# Mutating a minibinder against a DUF5069 domain-containing protein

The target was a DUF5069 domain-containing protein.

Target sequence: MDLTKNIPRSPNERLLGIPMLPRTIDKARAALAGSLGEYVYGDKSSFDTALLSFLGISAAEFSEGVRTSPDDESMSRWVQAHARDVTPSAVDEFVNNFLNDGDNDEERARFAERRAKLPESVRPKVTRWTDLLDVAEGRIN

Starting binder: MKFEFKKDLPLSELRLKALEIFQFIYVIFEGAGLEGISPKLLQRRFRGEFREYRRILRLIEEEEKQ

The two are predicted to dock like this:
């Protein structure tokens, strides 16, 4: 994956039912190949940090898993073997707490303020933080 | 309508439009900066917005010159 020439998958795409996982795999592969460009991966990314904390995997462990897993199928098997047990309800809680700010009224207000500055054509399509990345990368117009 | 209304209103409207474009770009670059999305990609992605912003700035400069 060459992120100097391409964009990673959307943070809203799922693998194993888990959002952001495809994107973080793409960034990890680019980092291993020395072609991360200006993207941040692992401990430098708040989204990656949230995902890896949810999985119970360090960035170093995740990088090693990606190095030995050439595709999504093999990486899915690796994640299942090394991550903490992940249930659908745990994924829903993760999404609510990290992508939708849960009950954090201050963060919800910060998001609402930023959403209000979006054009009317875009604003209805942006309901959580990861949607702003989709706007930036051209998946939301 | 006031005689000075056109002079003040066109300039204030131009400034408001410029602010709206700036705020949109700022919000996107702020979020994208946390993920390190390429500034070059963002400049290409929002080329239309940057072009409009520059156009408005030129109009403001011309209006202030008068």
């Amino acid at each position: 994956m060459d992120l100097t020439k391409n964009i990673p998958r959307s943070p809203n795409e799922r693998l194993l039912g888990i959002p952001m996982l495809p994107r973080t795999i793409d960034k990890a592969r680019a980092a291993l190949a020395g072609s991360l460009g200006e993207y941040v991966y692992g401990d430098k990314s708040s989204f990656d940090t949230a995902l890896l904390s949810f999985l119970g995997i360090s960035a170093a462990e995740f990088s090693e898993g990606v190095r030995t897993s050439p595709d999504d199928e093999s990486m899915s098997r690796w994640v299942q073997a090394h991550a903490r047990d992940v249930t659908p309800s745990a994924v829903d809680e993760f999404v609510n707490n990290f992508l939708n700010d849960g009950d954090n009224d201050e963060e919800r207000a910060r998001f609402a303020e930023r959403r209000a500055k979006l054009p009317e054509s875009v604003r209805p399509k942006v309901t959580r933080w990861t949607d702003l990345l989709d706007v930036a990368e051209g998946r939301i117009n | 309508m006031k005689f000075e209304f056109k002079k003040d209103l066109p300039l204030s409207e131009l400034r408001l439009k410029a602010l709206e474009i700036f705020q949109f770009i700022y919000v996107i670059f702020e979020g994208a900066g946390l993920e390190g999305i390429s500034p070059k990609l963002l400049q290409r992605r929002f080329r239309g917005e940057f072009r409009e912003y520059r156009r408005i700035l030129r109009l403001i400069e011309e209006e202030e010159k008068q």

All structures and binding effects described here were computed, not measured.

## Helix 2 beside target Ala136

The first design made the mutation Phe46→Val in the binder's second helix, where the ring had rested on target Ala136. Under this mutation, predicted affinity moved upward, and the variant became the working design. Val46 had no steady contact, but binder Phe24, Leu34 and Glu35 picked up target Val122, Leu133 and Val40, respectively, while Val27 and Ile28 lost packing. The gain may have come from this resettling.

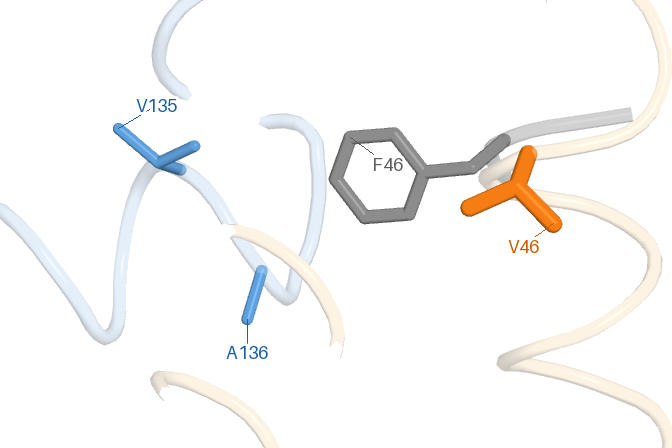
Phe46→Val near target Val135 and Ala136, with the old side chain gray, the new one orange and target residues blue. Each close-up shows one of several predicted models, with close polar atoms joined by dashes; a bond that most other predictions lack is treated as absent in the text.

## Along helix 1

Gln23→Asn and Ile28→Val came together. Gln23 had leaned on target Lys117, while Ile28 only grazed target Val135 and Ala136. In this variant, the modelled interaction was weakened. Asn23 still reached Lys117 and Val28 settled against Ala136, so the contacts offered no clear explanation.

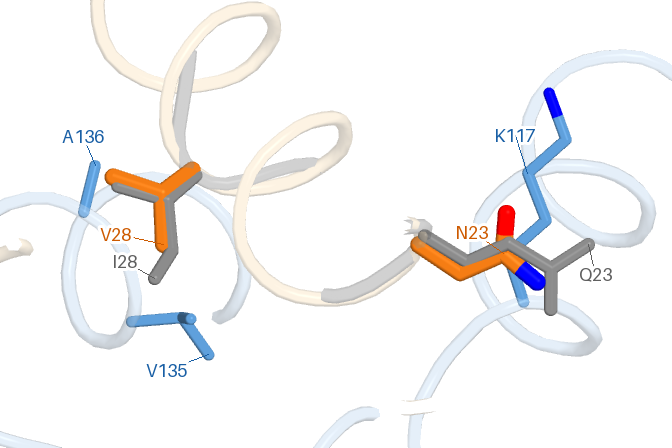
Gln23→Asn and Ile28→Val with target Lys117, Val135 and Ala136.

Glu35→Tyr replaced a residue that formed salt bridges with target Arg23 and Lys27, hydrogen-bonded to Ser45 and the Val40 backbone, and lay against Val40 and Phe47, close to the like-charged Asp48. With tyrosine included, the binder was predicted to fall far behind the working design. No reliable pose emerged, plausibly because a neutral side chain could not make those salt bridges.

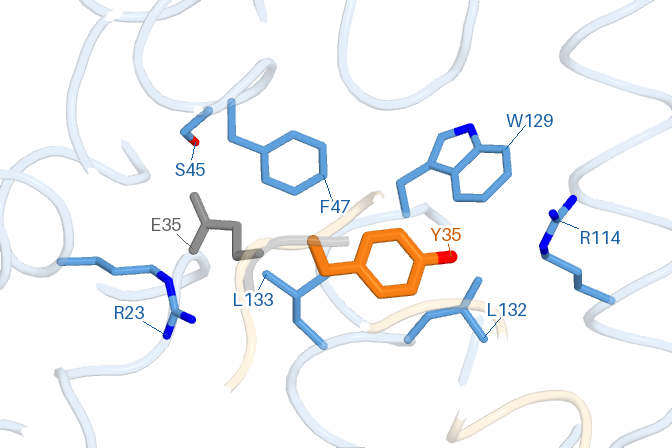
Glu35→Tyr among target residues including Arg23, Ser45 and Phe47.

Next came Glu30→Arg with Ala32→Ser. Glu30 had formed a salt bridge with target Arg114, and Ala32 had brushed target Ala136. The binder bearing both was expected to stick far worse than the working design. Both new residues only skimmed Arg114. Trading an attraction for a like charge was a likely cause, though neither mutation was tested alone.

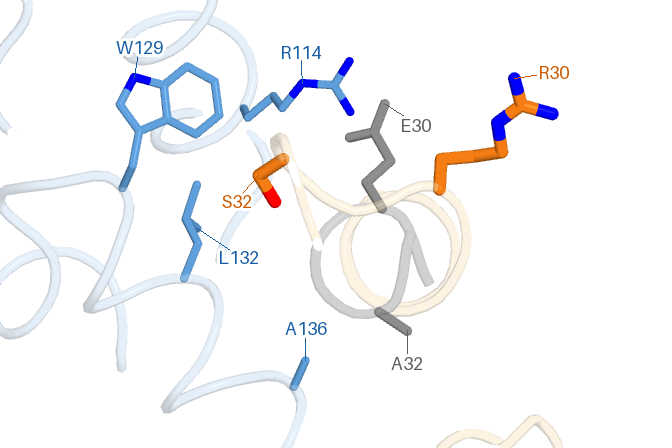
Glu30→Arg and Ala32→Ser with target Arg114, Trp129, Leu132 and Ala136.

Ile28→Val was then tried by itself, shortening the side chain that grazed target Val135 and Ala136. The binder ended up with far worse predicted binding. Val28 again met Ala136, but binder Phe24 lost target Leu118, hinting that a small trim could disturb neighboring packing. This mutation could therefore account for the earlier pair's decline, although why that pair suffered less was unclear.

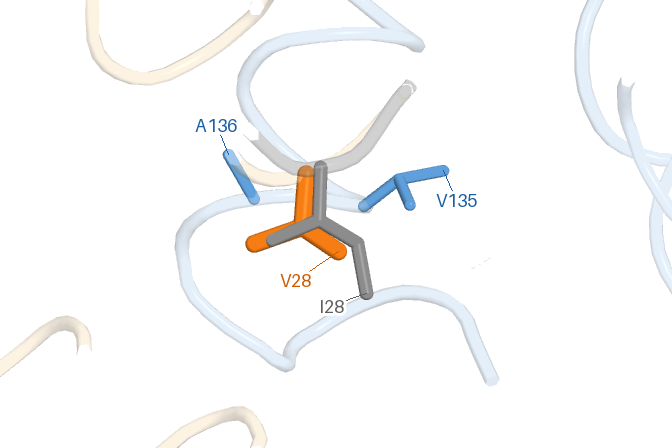
Ile28→Val beside target Val135 and Ala136.

Leu34→Asp put a charge where leucine had nestled against target Trp129 and Leu133. Computed affinity moved downward. Asp34 formed salt bridges with target Arg110 and Arg114, but these apparently did not repay the lost hydrophobic packing. Exposed ion pairs compete with water and often yield less than a buried leucine.

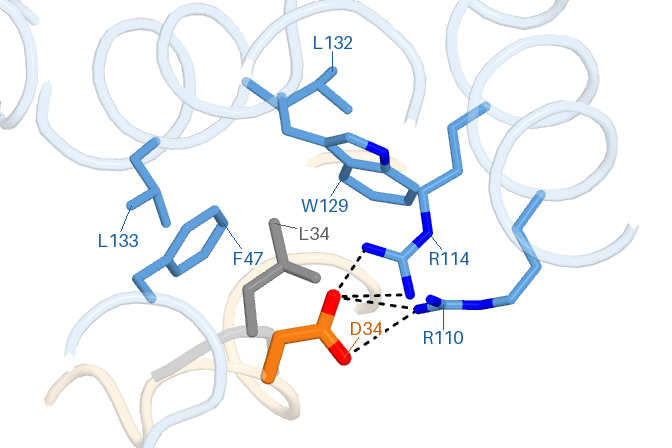
Leu34→Asp with target residues including Arg110, Arg114, Trp129 and Leu133.

## Contacts from both helices

Glu35→Asn was paired with Arg45→Asp. Glu35 had bridged to target Arg23 and Lys27. Arg45, on helix 2, had hydrogen-bonded to target Asn141 and the backbones of Val135 and Ile140, while lying over Ala136 and Gly138. In this variant, the predicted interaction was greatly weakened, and no dependable pose was found. Either loss could have been responsible.

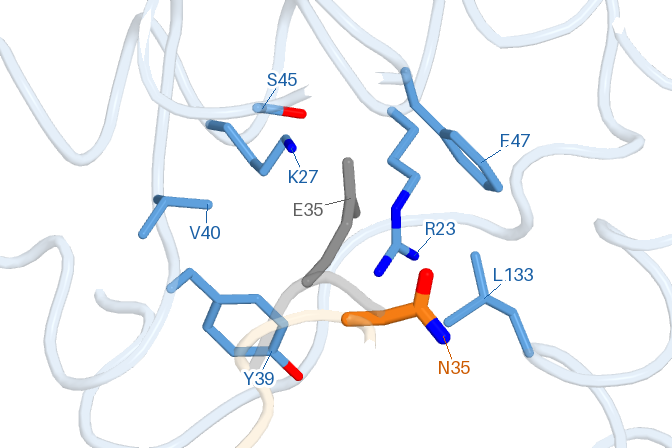
Glu35→Asn with target residues including Arg23, Lys27 and Ser45.

Phe24→Ile removed the helix 1 ring that sat against target Leu118, Pro119, Val122 and Val135. With isoleucine in place, the binder was expected to underperform the working design badly. Its placement became uncertain, suggesting that this greasy patch needed the ring's reach and flat face as well as its hydrophobicity.

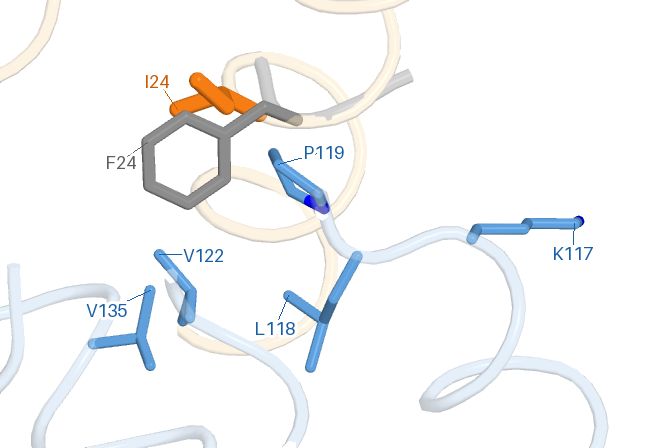
Phe24→Ile near target Leu118, Pro119, Val122 and Val135.

Glu35→Ala and Arg45→Ile swapped both charged residues for nonpolar ones, at the sites facing target Arg23 and Lys27 and the target's C-terminal stretch. This binder was predicted to stick far worse than the working design and had no convincing pose. Neither new side chain could hydrogen-bond, but their separate costs were unknown.

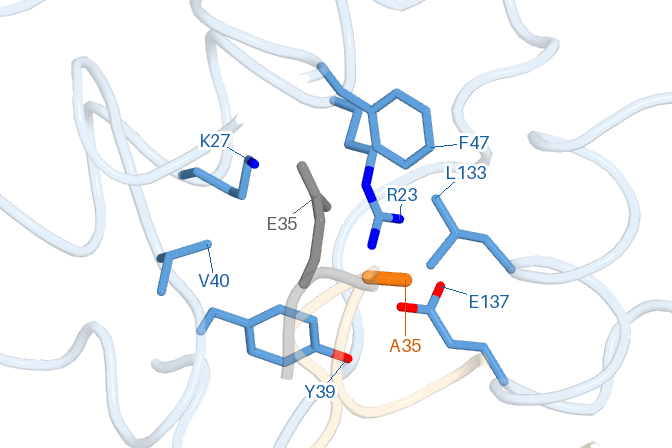
Glu35→Ala, laid onto the earlier design's pose, with target residues including Arg23, Lys27 and Phe47.

Arg45→Tyr changed only the residue that bonded to target Val135, Ile140 and Asn141. Here the binder ended up with much poorer computed binding. Tyr45 lay on target Ala136 and Glu137 and hydrogen-bonded to the latter. The pose shifted, and binder Leu34 lost target Leu133. A hydroxyl seemed a poor substitute for arginine's spread of hydrogen-bond donors.

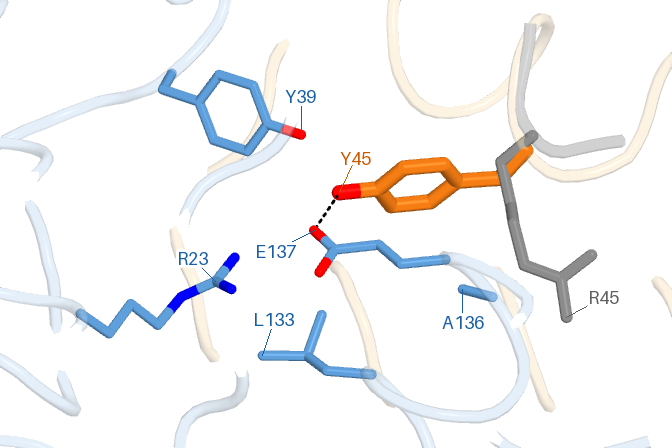
Arg45→Tyr, with the old binder laid onto the new pose, near target residues including Ala136 and Glu137.

Arg45→Met put another long, flexible side chain where arginine had reached the target's C-terminal backbone. Under this mutation, predicted affinity dropped sharply, with no trustworthy pose. Length without the charged, hydrogen-bonding tip was apparently not enough.

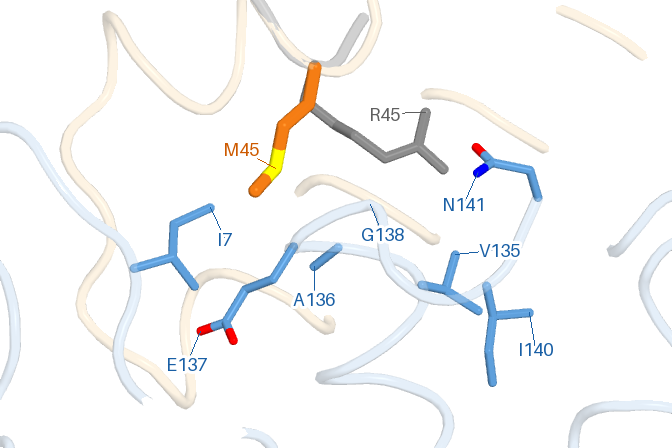
Arg45→Met, laid onto the earlier design's pose, near target residues including Val135, Ile140 and Asn141.

Glu35→Gln kept the shape of the residue paired with target Arg23 and Lys27 but removed its charge. The modelled interaction was severely weakened, and the binder found no secure placement. Since glutamine is so close to glutamate in size, this pointed to the negative charge as the feature missing from every replacement tried there.

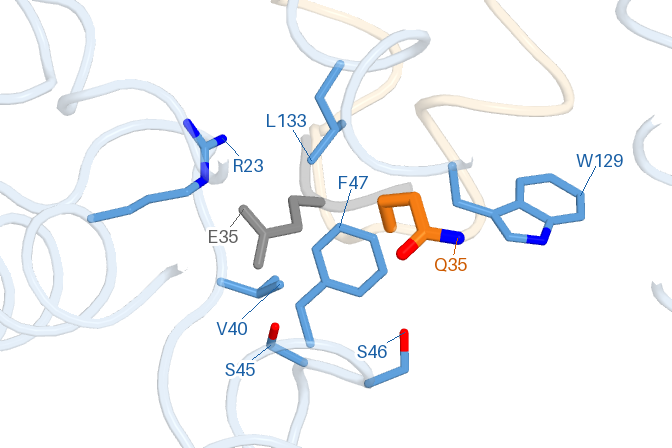
Glu35→Gln with target residues including Arg23, Ser45 and Phe47.

Leu41→Ser altered a helix 2 residue that had rested on target Lys5 and Asn6. With serine included, the binder was predicted to trail the working design by a wide margin. The pose was unreliable, perhaps because a small polar residue gave up packing and also supports a helix less well.

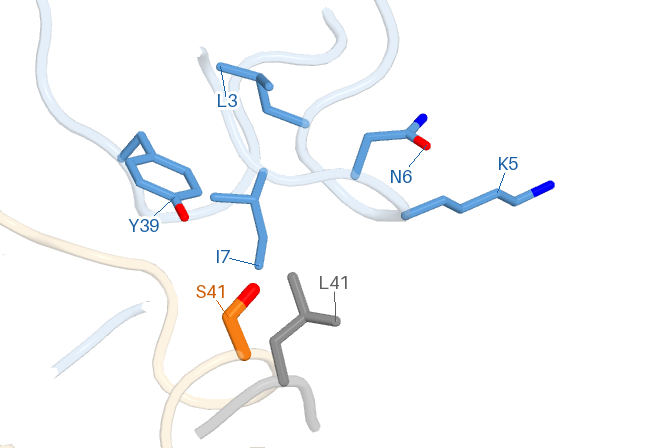
Leu41→Ser near target residues including Lys5, Asn6 and Ile7.

Arg45→Val placed a short, branched residue where arginine had bonded to target Val135, Ile140 and Asn141. The binder bearing it was expected to hold on far more weakly than the working design, again without a credible pose. Like tyrosine and methionine, valine presumably could not reproduce arginine's hydrogen bonds.

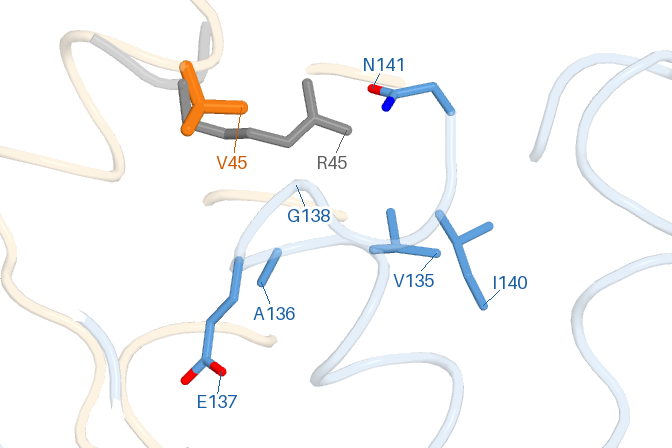
Arg45→Val, laid onto the earlier design's pose, near target residues including Val135, Ile140 and Asn141.

## Either side of the binder's loop

Gly36→Phe came with Leu41→Phe. Gly36, in the loop between the helices, had lightly touched target Glu38 and Tyr39, and Leu41 had met target Lys5 and Asn6. As for this pair, predicted binding ended up far worse. Phe36 lay on target Val40 and Phe41 on target Ile7 and Glu137, while binder Glu35 lost its backbone hydrogen bond and packing with Val40. The rings may have crowded the turn, but neither was tested alone.

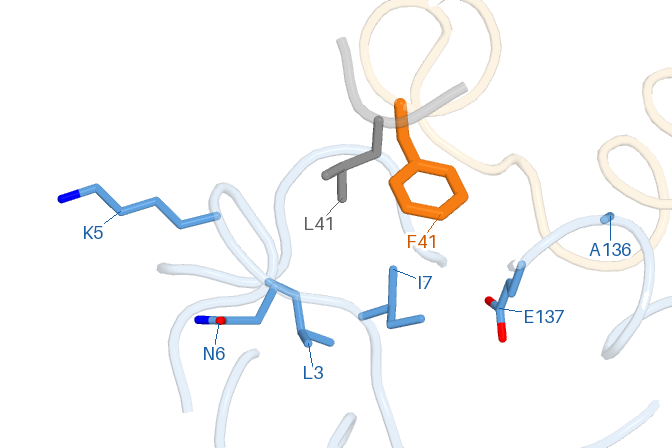
Leu41→Phe near target residues including Lys5, Asn6, Ile7 and Glu137.

Gly31→Val was combined with Val46→Phe, which restored the starting residue. Gly31, on helix 1, had made only faint contact with target Leu132, Leu133 and Ala136, and Val46 had no lasting partner. Under these mutations, predicted affinity rose sharply, and this became the working design. Val31 packed against target Phe47, Leu132 and Leu133, and Phe46 returned to Ala136. The pose shifted, bringing binder Val27 onto target Arg114 and Leu132 and Ile28 onto Val135, while Glu35 gave up its backbone bond to Val40. Valine probably filled a hydrophobic hollow that glycine had left empty.

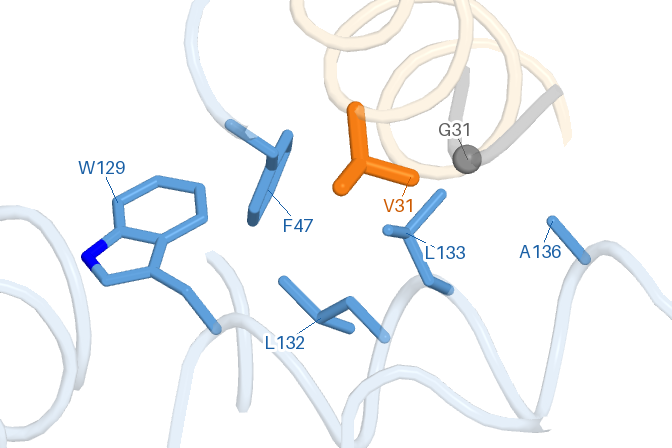
Gly31→Val with target Phe47, Trp129, Leu132, Leu133 and Ala136.

## The interface as a whole

That last design was the best overall, with a confidently modelled interface and far better predicted binding than the start. Because Phe46 had been restored, Gly31→Val was its only difference from the starting binder and accounted for that gain. Val31 was never tried alongside Val46.

Final binder: MKFEFKKDLPLSELRLKALEIFQFIYVIFEVAGLEGISPKLLQRRFRGEFREYRRILRLIEEEEKQ

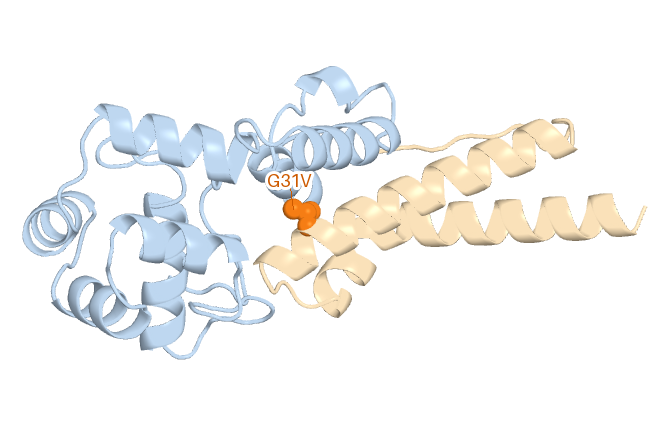
The final complex, with the target pale blue, the binder pale orange and the side chain that differs from the start as orange spheres.

The predictions favor a hydrophobic face on binder helix 1. It needs a ring at position 24 against target Leu118, Pro119 and Val135, isoleucine over valine at 28, valine over glycine at 31 against target Phe47, Leu132 and Leu133, and a nonpolar residue such as leucine at 34 by target Trp129.

Around that face, they favor binder Glu35 for target Arg23 and Lys27, and Arg45 for the target's C-terminal backbone, which it reached at Ala136 and Glu137 in the final pose. Leu41 looks worth keeping, as does Glu30 opposite target Arg114, although the evidence for Glu30 came from a paired mutation. The changes they disfavor are neutralizing Glu35, replacing Arg45, trading hydrophobic packing for exposed salt bridges and, less certainly, crowding the turn with rings.